# Fitting an antibody to a charged face of an HMA domain

How do you get hold of a protein surface that mixes charged side chains with small nonpolar patches? Charges give up water reluctantly unless a partner is waiting, while nonpolar groups need a close fit. That was the problem posed by our target, an HMA domain-containing protein from Bacillaceae.

The target sequence: MMKAVLQIEPLGCAGCVKKIEDHLSQLNGVKSVNVFPQLGKVRMVFDQTKVNEERLEKTMSTLGFPVISIRN

The starting antibody Fv: VH: EVQLQQSGPGLVKPSQTLSLTCAISGDSINTRVAFWNWIRQSPSRGLEWLGRTFVRYAQVNDYAVSVKSRITINPDTSKNQFSLQLNSVTPEDTAVYYCARLSYLVIGGSPYRRTDVWGQGTMVTVSS VL: QAVVTQPASVSGSPGQSITISCTGTSSNVLEYNGVSWYQQHPGKAPKLIIYEDSNRPSGISYRFSGSKSGNTASLTISGLQAEDEANYYCSSYGGGLSFGGGTKVTVL

The two are predicted to dock like this:
């Protein structure tokens, strides 16, 4: 199991948190997703043998939330 | 050293489309840490942010409400450039137009943003 | 609509310190959003001098300092010099960049 924090821009829109949580949780290998909208942080726990940071970043970009940095 | 070089016509007739291009050197348009902006400046409205693009894995654009119905910002990753199109211009769109890089520096887990590189400016006059 | 406001002009004599204020038009706007400051000489693009309230980019003189308290940010120029005569803009980021109307600094 691996932990990562994805940095995005702070979120102000209704439903953005749920959109991020729902789509990331659907990925095979993701164990938990916690979104901190005022800080713009998405904390992830995932199985690195099933999903990697690139897949997480691509998913976020496709949802419209550019990832500025990833911290482990 | 990152540089932004602007190009495009300085005179546009009312009702036409204003088109400008910003060429990036010393950086890549698809870098994770940067957003690519258009900003204009006029005596009557001062500095006015128009919009931005981000393009790493998918294009994500944001536009100012005041121009949202008329603006398009297009990245071109093959040319390392991004463009501005502003439709249906009026004399009120007369301004100096700038492209600018907003970059992030993450220190101690905190994101610090900076609009640190600006193009040279393009004076665009909208007149008959 | 301006999100932030600035005085139209500020003046000082060489060697003095001056301060330019930047105030959110709504309460708490600047409390939750970072403030940057730009210097612009005539005919030139704006130049970033302060970002995220108080940080100075590489190459910017220590004579420029920024601070923020509540809904008001301040740019202080110490040891005022002739080349400091320019327009100064504050900006806030909150769903896009918003700029103040600018402050003309005159060195007497």
């Amino acid at each position: 199991m691996m932990k990562a924090v994805l940095q995005i821009e702070p979120l102000g829109c209704a439903g953005c948190v749920k959109k991020i949580e729902d789509h990331l949780s659907q990925l095979n290998g993701v164990k938990s997703v916690n979104v901190f909208p005022q800080l713009g942080k998405v904390r992830m726990v995932f199985d690195q043998t099933k999903v990697n940071e690139e897949r997480l970043e691509k998913t976020m970009s496709t949802l419209g939330f550019p990832v500025i940095s990833i911290r482990n | 050293e990152v540089q932004l070089q602007q190009s495009g016509p300085g005179l546009v007739k009312p009702s036409q489309t204003l088109s400008l291009t910003c060429a990036i050197s010393g950086d890549s348009i698809n870098t994770r840490v940067a957003f690519w902006n258009w900003i204009r400046q006029s005596p009557s409205r001062g500095l006015e942010w128009l919009g931005r693009t981000f393009v790493r894995y998918a294009q994500v654009n944001d536009y100012a409400v005041s121009v949202k119905s008329r603006i398009t910002i297009n990245p071109d990753t093959s040319k390392n450039q991004f463009s501005l199109q502003l439709n249906s211009v009026t004399p009120e769109d007369t301004a100096v137009y700038y492209c600018a890089r907003l970059s992030y520096l993450v220190i101690g887990g905190s994101p610090y943003r900076r609009t640190d590189v600006w193009g040279q400016g393009t004076m665009v006059t909208v007149s008959s | 609509q301006a999100v932030v406001t600035q005085p139209a002009s500020v003046s000082g004599s060489p060697g003095q310190s001056i301060t330019i204020s930047c105030t959110g038009t709504s309460s708490n706007v600047l409390e939750y959003n970072g403030v940057s400051w730009y210097q612009q000489h005539p005919g030139k693009a704006p130049k970033l001098i302060i970002y995220e309230d108080s940080n100075r980019p590489s190459g910017i003189s220590y004579r420029f300092s920024g601070s923020k308290s509540g809904n008001t940010a301040s740019l202080t120029i110490s040891g005022l010099q002739a080349e400091d005569e320019a327009n100064y803009y504050c900006s806030s980021y909150g769903g896009g960049l918003s700029f103040g109307g600018g402050t003309k600094v005159t060195v007497l």

Every structure and outcome here came from computational prediction, and real binding may differ. Residues are numbered sequentially along each chain, without an antibody numbering scheme, and the antibody's are labelled heavy or light. At each step, a script made one mutation in the parent sequence, meaning the best design up to that point.

## 1. Heavy R52S

We began in CDR-H2, where heavy R52 formed a salt bridge with E9, in a target loop. Serine against arginine, in predicted binding: a large advantage to the parent sequence.

The variant could not be placed reliably on the target. Serine is short and neutral, so losing the charged partner for E9 was the likely cause.

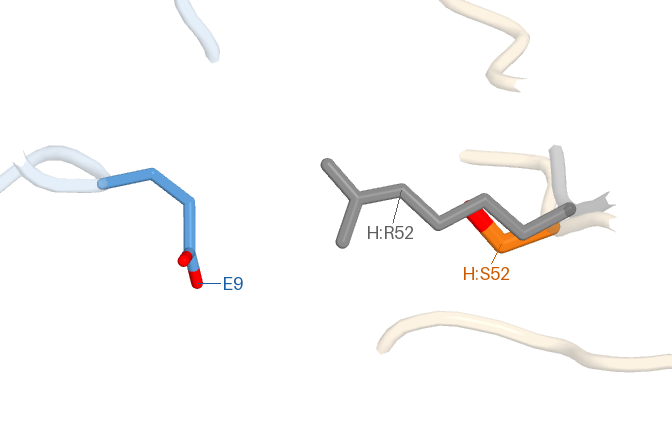
Heavy R52S near target E9, with the old side chain gray, the new one orange and the target's residues blue. Each close-up shows one of several predicted models, with close polar atoms joined by dashes; the text counts only contacts that most of the models share.

## 2. Heavy V60Y

Heavy V60, also in CDR-H2, rested against the target's loop residues G64 and P66. The V60Y variant probably bound far less strongly.

Tyrosine still reached both residues, but heavy A58 lost contact with target S61. I suspect the ring was too bulky for this spot and displaced the neighboring stretch of the loop.

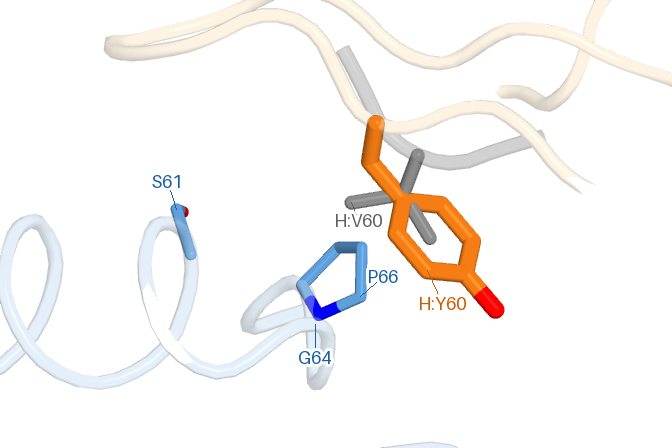
Heavy V60Y with target S61, G64 and P66.

## 3. Heavy R56E

In the same CDR, heavy R56 lay along E57 of a target helix and formed a salt bridge with it. Computationally, the binder carrying R56E bound very unfavorably compared with the parent sequence.

No dependable binding geometry emerged. Reversing the charge presumably turned an attraction into a repulsion between carboxylates.

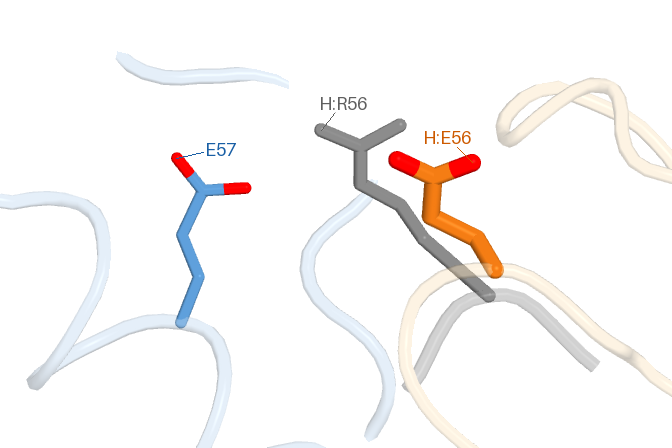
Heavy R56E with target E57.

## 4. Heavy G109Q

Over in CDR-H3, heavy G109 made a backbone hydrogen bond to K41, on a target strand. The G109Q variant's predicted affinity was about the same as that of the parent sequence, so glycine stayed.

Glutamine kept the hydrogen bond, which needs no side chain, and also touched target R71. Contact between such flexible, polar side chains may have been worth little.

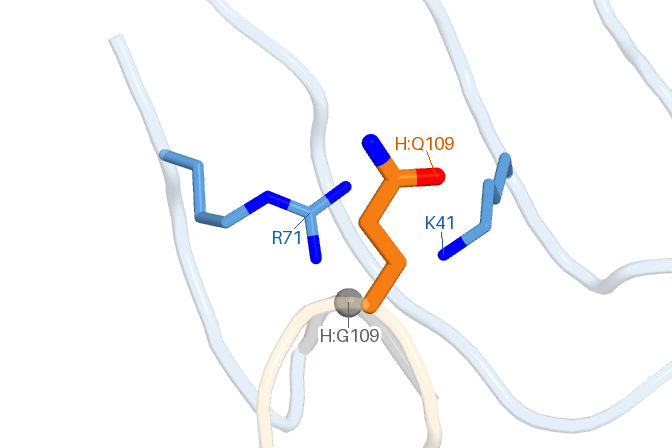
Heavy G109Q with target K41 and R71.

## 5. Heavy T31G

Heavy T31, in CDR-H1, had no lasting contact with the target. The prediction for T31G was impaired binding.

Glycine made no lasting contact either, but look at what happened elsewhere. Heavy R32 came away from target V67 and I68, and heavy Y104 no longer nestled against E9. Glycine gives a backbone extra freedom, so threonine may have been holding the loop in a useful shape.

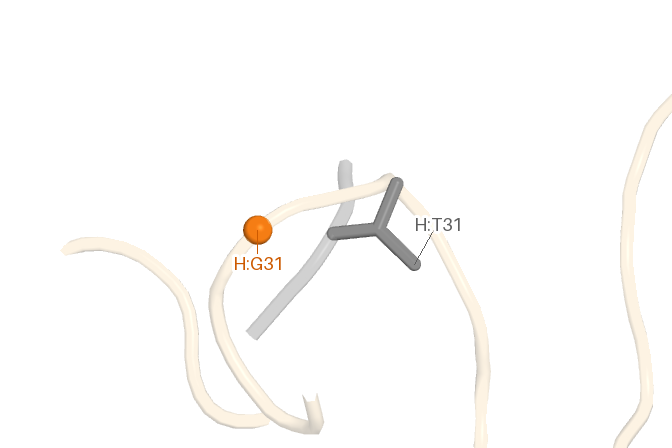
Heavy T31G, with no target residue near enough to draw.

## 6. Heavy V33T

Nearby in CDR-H1, heavy V33 just grazed I68 on a target strand. The V33T mutation boosted predicted affinity, and this variant became the parent sequence.

Threonine grazed I68 in the same way, so the contacts did not explain the gain. It resembles valine with a hydroxyl in place of a methyl, which perhaps suited a partly exposed position.

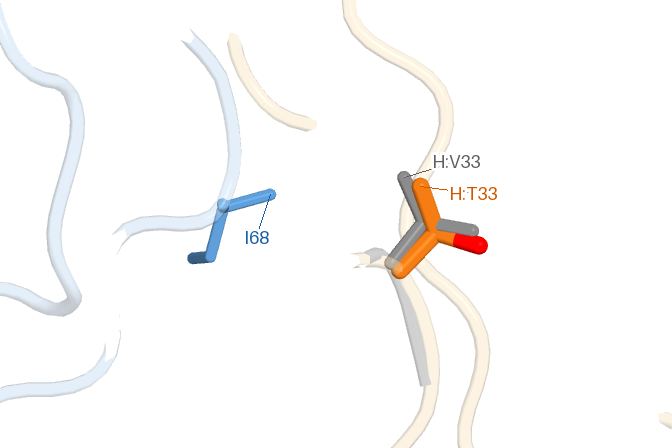
Heavy V33T with target I68.

## 7. Heavy Y57G

Back in CDR-H2, heavy Y57 leaned on the target's helical residues E54, E57 and K58. Y57G against the parent sequence, in modelled binding: advantage to the parent.

Glycine only brushed target K58 and S61. Heavy F35 picked up contact with I68, and heavy V60 with S61, but these apparently could not replace a broad ring covering the hydrocarbon stems of charged side chains.

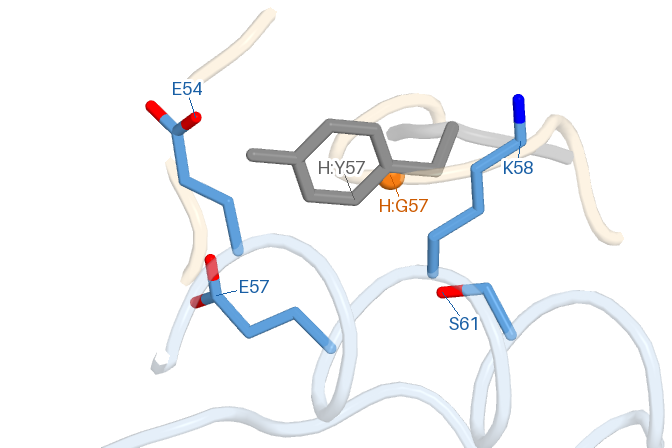
Heavy Y57G with target E54, E57, K58 and S61.

## 8. Light N55Y

Light N55, in CDR-L2, did not consistently touch the target. The N55Y variant probably bound about as strongly as the parent sequence, and it was not carried forward.

Tyrosine also stayed out of the interface, which likely explained the tie. Heavy F35 gained contact with target I68, and heavy V106 with S69, without any clear benefit.

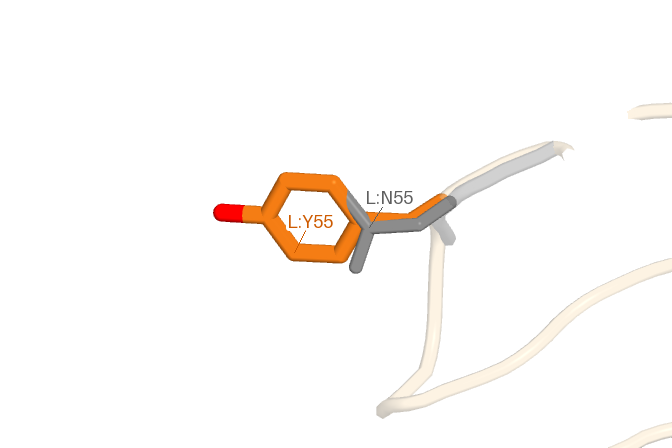
Light N55Y, with no target residue within drawing range.

## 9. Heavy F54Y

Heavy F54, in CDR-H2, set its ring against target P66. Computationally, the binder carrying F54Y bound favorably compared with the parent sequence, and it took over that role, keeping V33T.

Tyrosine preserved the proline contact and added a hydrogen bond to the backbone of target V67. The heavy F35 and V106 contacts from step 8 appeared too, but since they had accompanied a tie there, the new hydrogen bond was the more persuasive explanation.

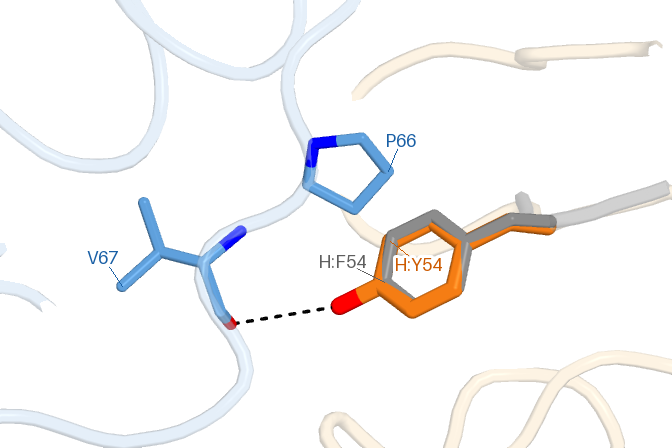
Heavy F54Y with target P66 and V67.

## 10. Heavy L102D

Heavy L102 sat in CDR-H3 without regularly meeting the target. Seemingly, the L102D variant's computed affinity matched that of the parent sequence, so leucine remained.

Aspartate found no target partner either. Around target E9, heavy R113 gained a salt bridge, while light Y93 in CDR-L3 lost a hydrogen bond it had been making. These changes may have offset each other, or both may have been minor.

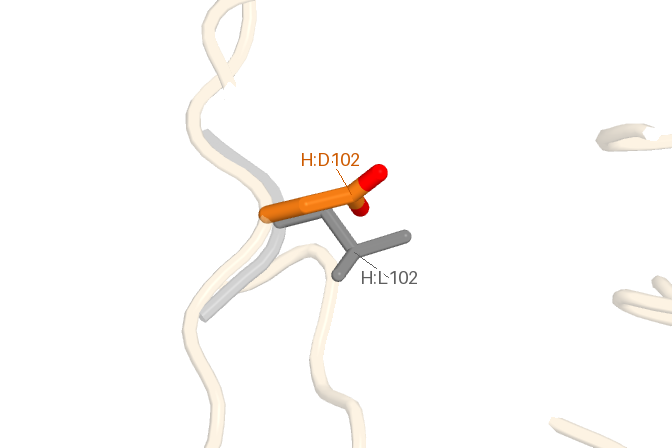
Heavy L102D, with no target residue close enough to show.

## 11. Heavy P111L

Heavy P111, in CDR-H3, lay against Q7 on a target strand. For P111L, the model returned essentially unaltered binding, and the parent sequence stood.

Leucine touched both Q7 and target P10. However, the heavy F35 and V106 contacts with I68 and S69 disappeared, as did a backbone hydrogen bond between heavy R56 and target S61. Gains and losses may have cancelled.

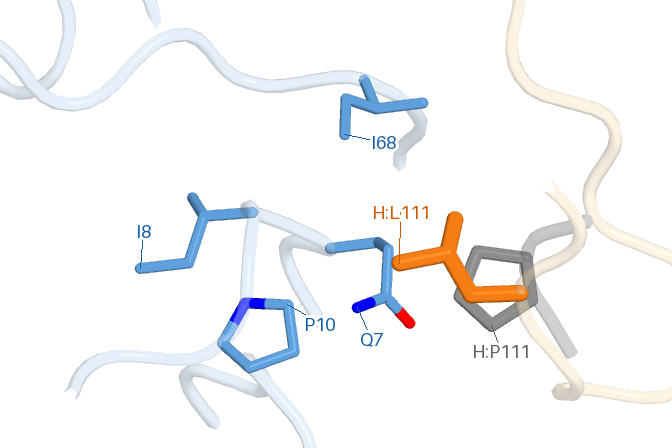
Heavy P111L with target Q7, I8, P10 and I68.

## 12. Heavy P111F

What about an aromatic ring in place of that same proline beside target Q7? The P111F mutation left predicted affinity about where it was, and proline was retained.

Phenylalanine also reached Q7 and P10, while light Y93 lost its hydrogen bond to E9. Together, the two variants suggested that this position had room for larger nonpolar groups but offered no net reward for them.

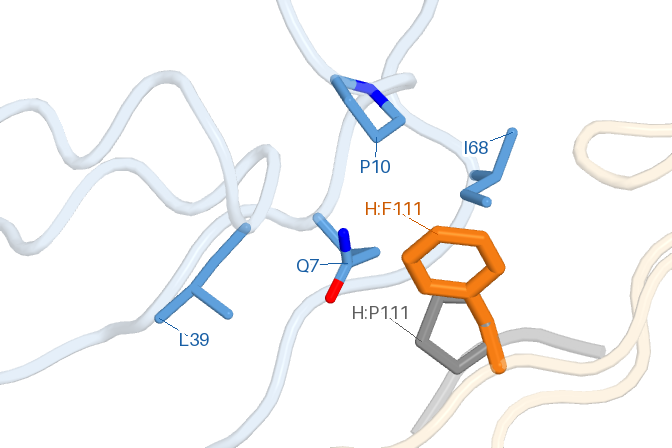
Heavy P111F with target Q7, P10, L39 and I68.

## 13. Heavy Y104A

Heavy Y104, in CDR-H3, hydrogen-bonded to target E9 and fitted against both E9 and I68. Y104A against the parent sequence, in predicted binding: the parent won by a wide margin.

Alanine kept only the I68 contact. Heavy R113 formed a salt bridge with E9, but apparently could not make up for the missing ring and hydroxyl.

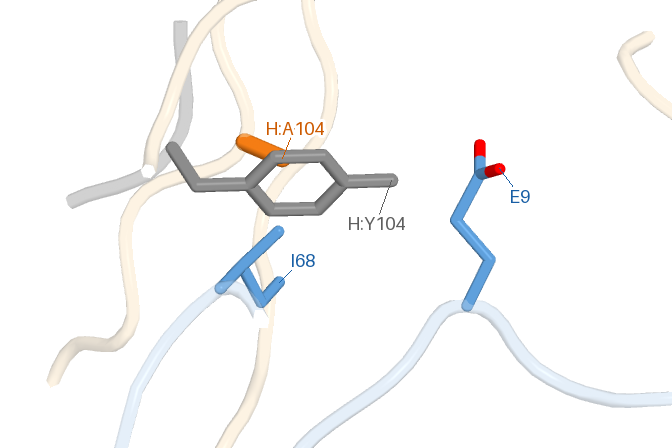
Heavy Y104A with target E9 and I68.

## 14. Heavy Y104F

Y104F removed only the hydroxyl from that tyrosine, the group bonded to target E9. This variant was predicted to bind less strongly than the parent sequence, though the drop was smaller than with alanine.

The ring still met E9 and I68, but the hydrogen bond was gone, as was the one from light Y93. Since the latter had also vanished in tied variants, I would infer that heavy Y104 contributed through both its ring and its own hydroxyl.

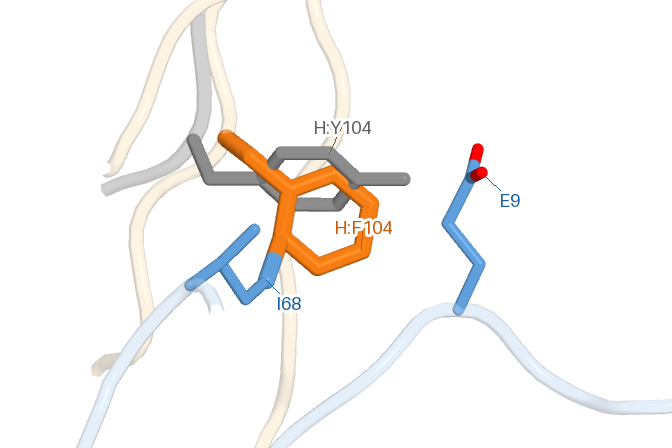
Heavy Y104F with target E9 and I68.

## 15. Light E31Y

Light E31, in CDR-L1, made no persistent contact with the target. Computationally, the binder carrying E31Y bound comparably to the parent sequence, and the mutation was set aside.

Tyrosine did not engage the target either. Heavy V106 lost contact with S69 and light Y93 lost its hydrogen bond to E9, again suggesting that neither was decisive.

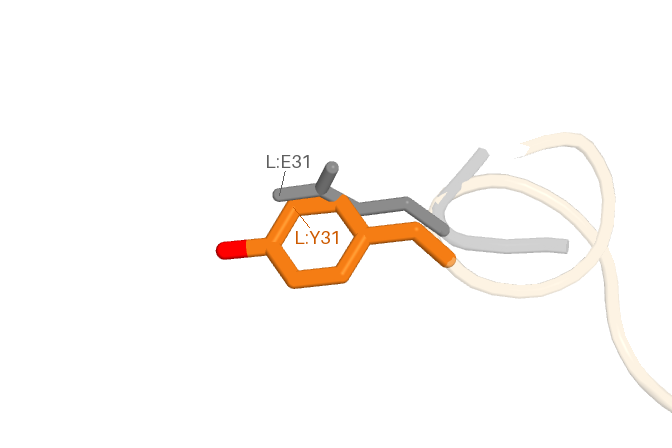
Light E31Y, with no target residue near enough to appear.

## What this target wanted

The best design carried heavy V33T and F54Y. Its predicted binding was far better than the starting antibody's, and its interface was modelled with confidence.

The final sequence: VH: EVQLQQSGPGLVKPSQTLSLTCAISGDSINTRTAFWNWIRQSPSRGLEWLGRTYVRYAQVNDYAVSVKSRITINPDTSKNQFSLQLNSVTPEDTAVYYCARLSYLVIGGSPYRRTDVWGQGTMVTVSS VL: QAVVTQPASVSGSPGQSITISCTGTSSNVLEYNGVSWYQQHPGKAPKLIIYEDSNRPSGISYRFSGSKSGNTASLTISGLQAEDEANYYCSSYGGGLSFGGGTKVTVL

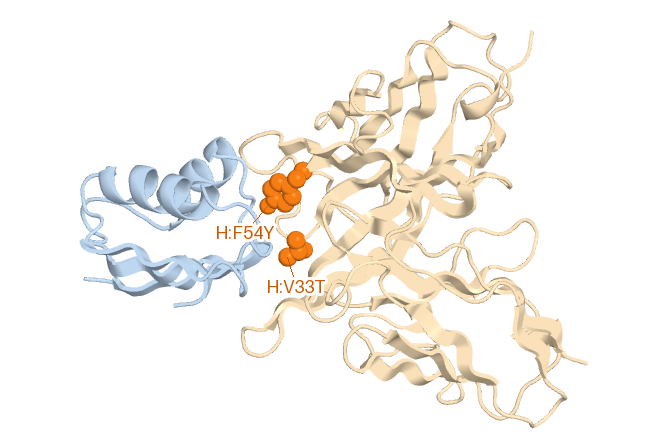
The whole final complex, with the target pale blue, the binder pale orange and the side chains that differ from the start as orange spheres.

So what should you take away? The predictions favored an interface carried mainly by the heavy chain, with positive partners for the target's glutamates: heavy R52 for E9 and heavy R56 for E57. They also favored tyrosines at heavy 104, bonding to E9 and covering I68; at heavy 54, meeting P66 and the V67 backbone; and at heavy 57, lying across the helix. Compact valine suited heavy 60, and threonine was preferred at heavy 31 and 33, apparently for indirect reasons.

The changes to avoid, by these predictions, were removing or reversing those positive charges, trimming the tyrosines, crowding target G64 and P66, and putting glycine at heavy 31. Larger side chains at heavy 109 and 111, like the mutations tried at heavy 102 and in the light chain, were tolerated but brought no computed gain.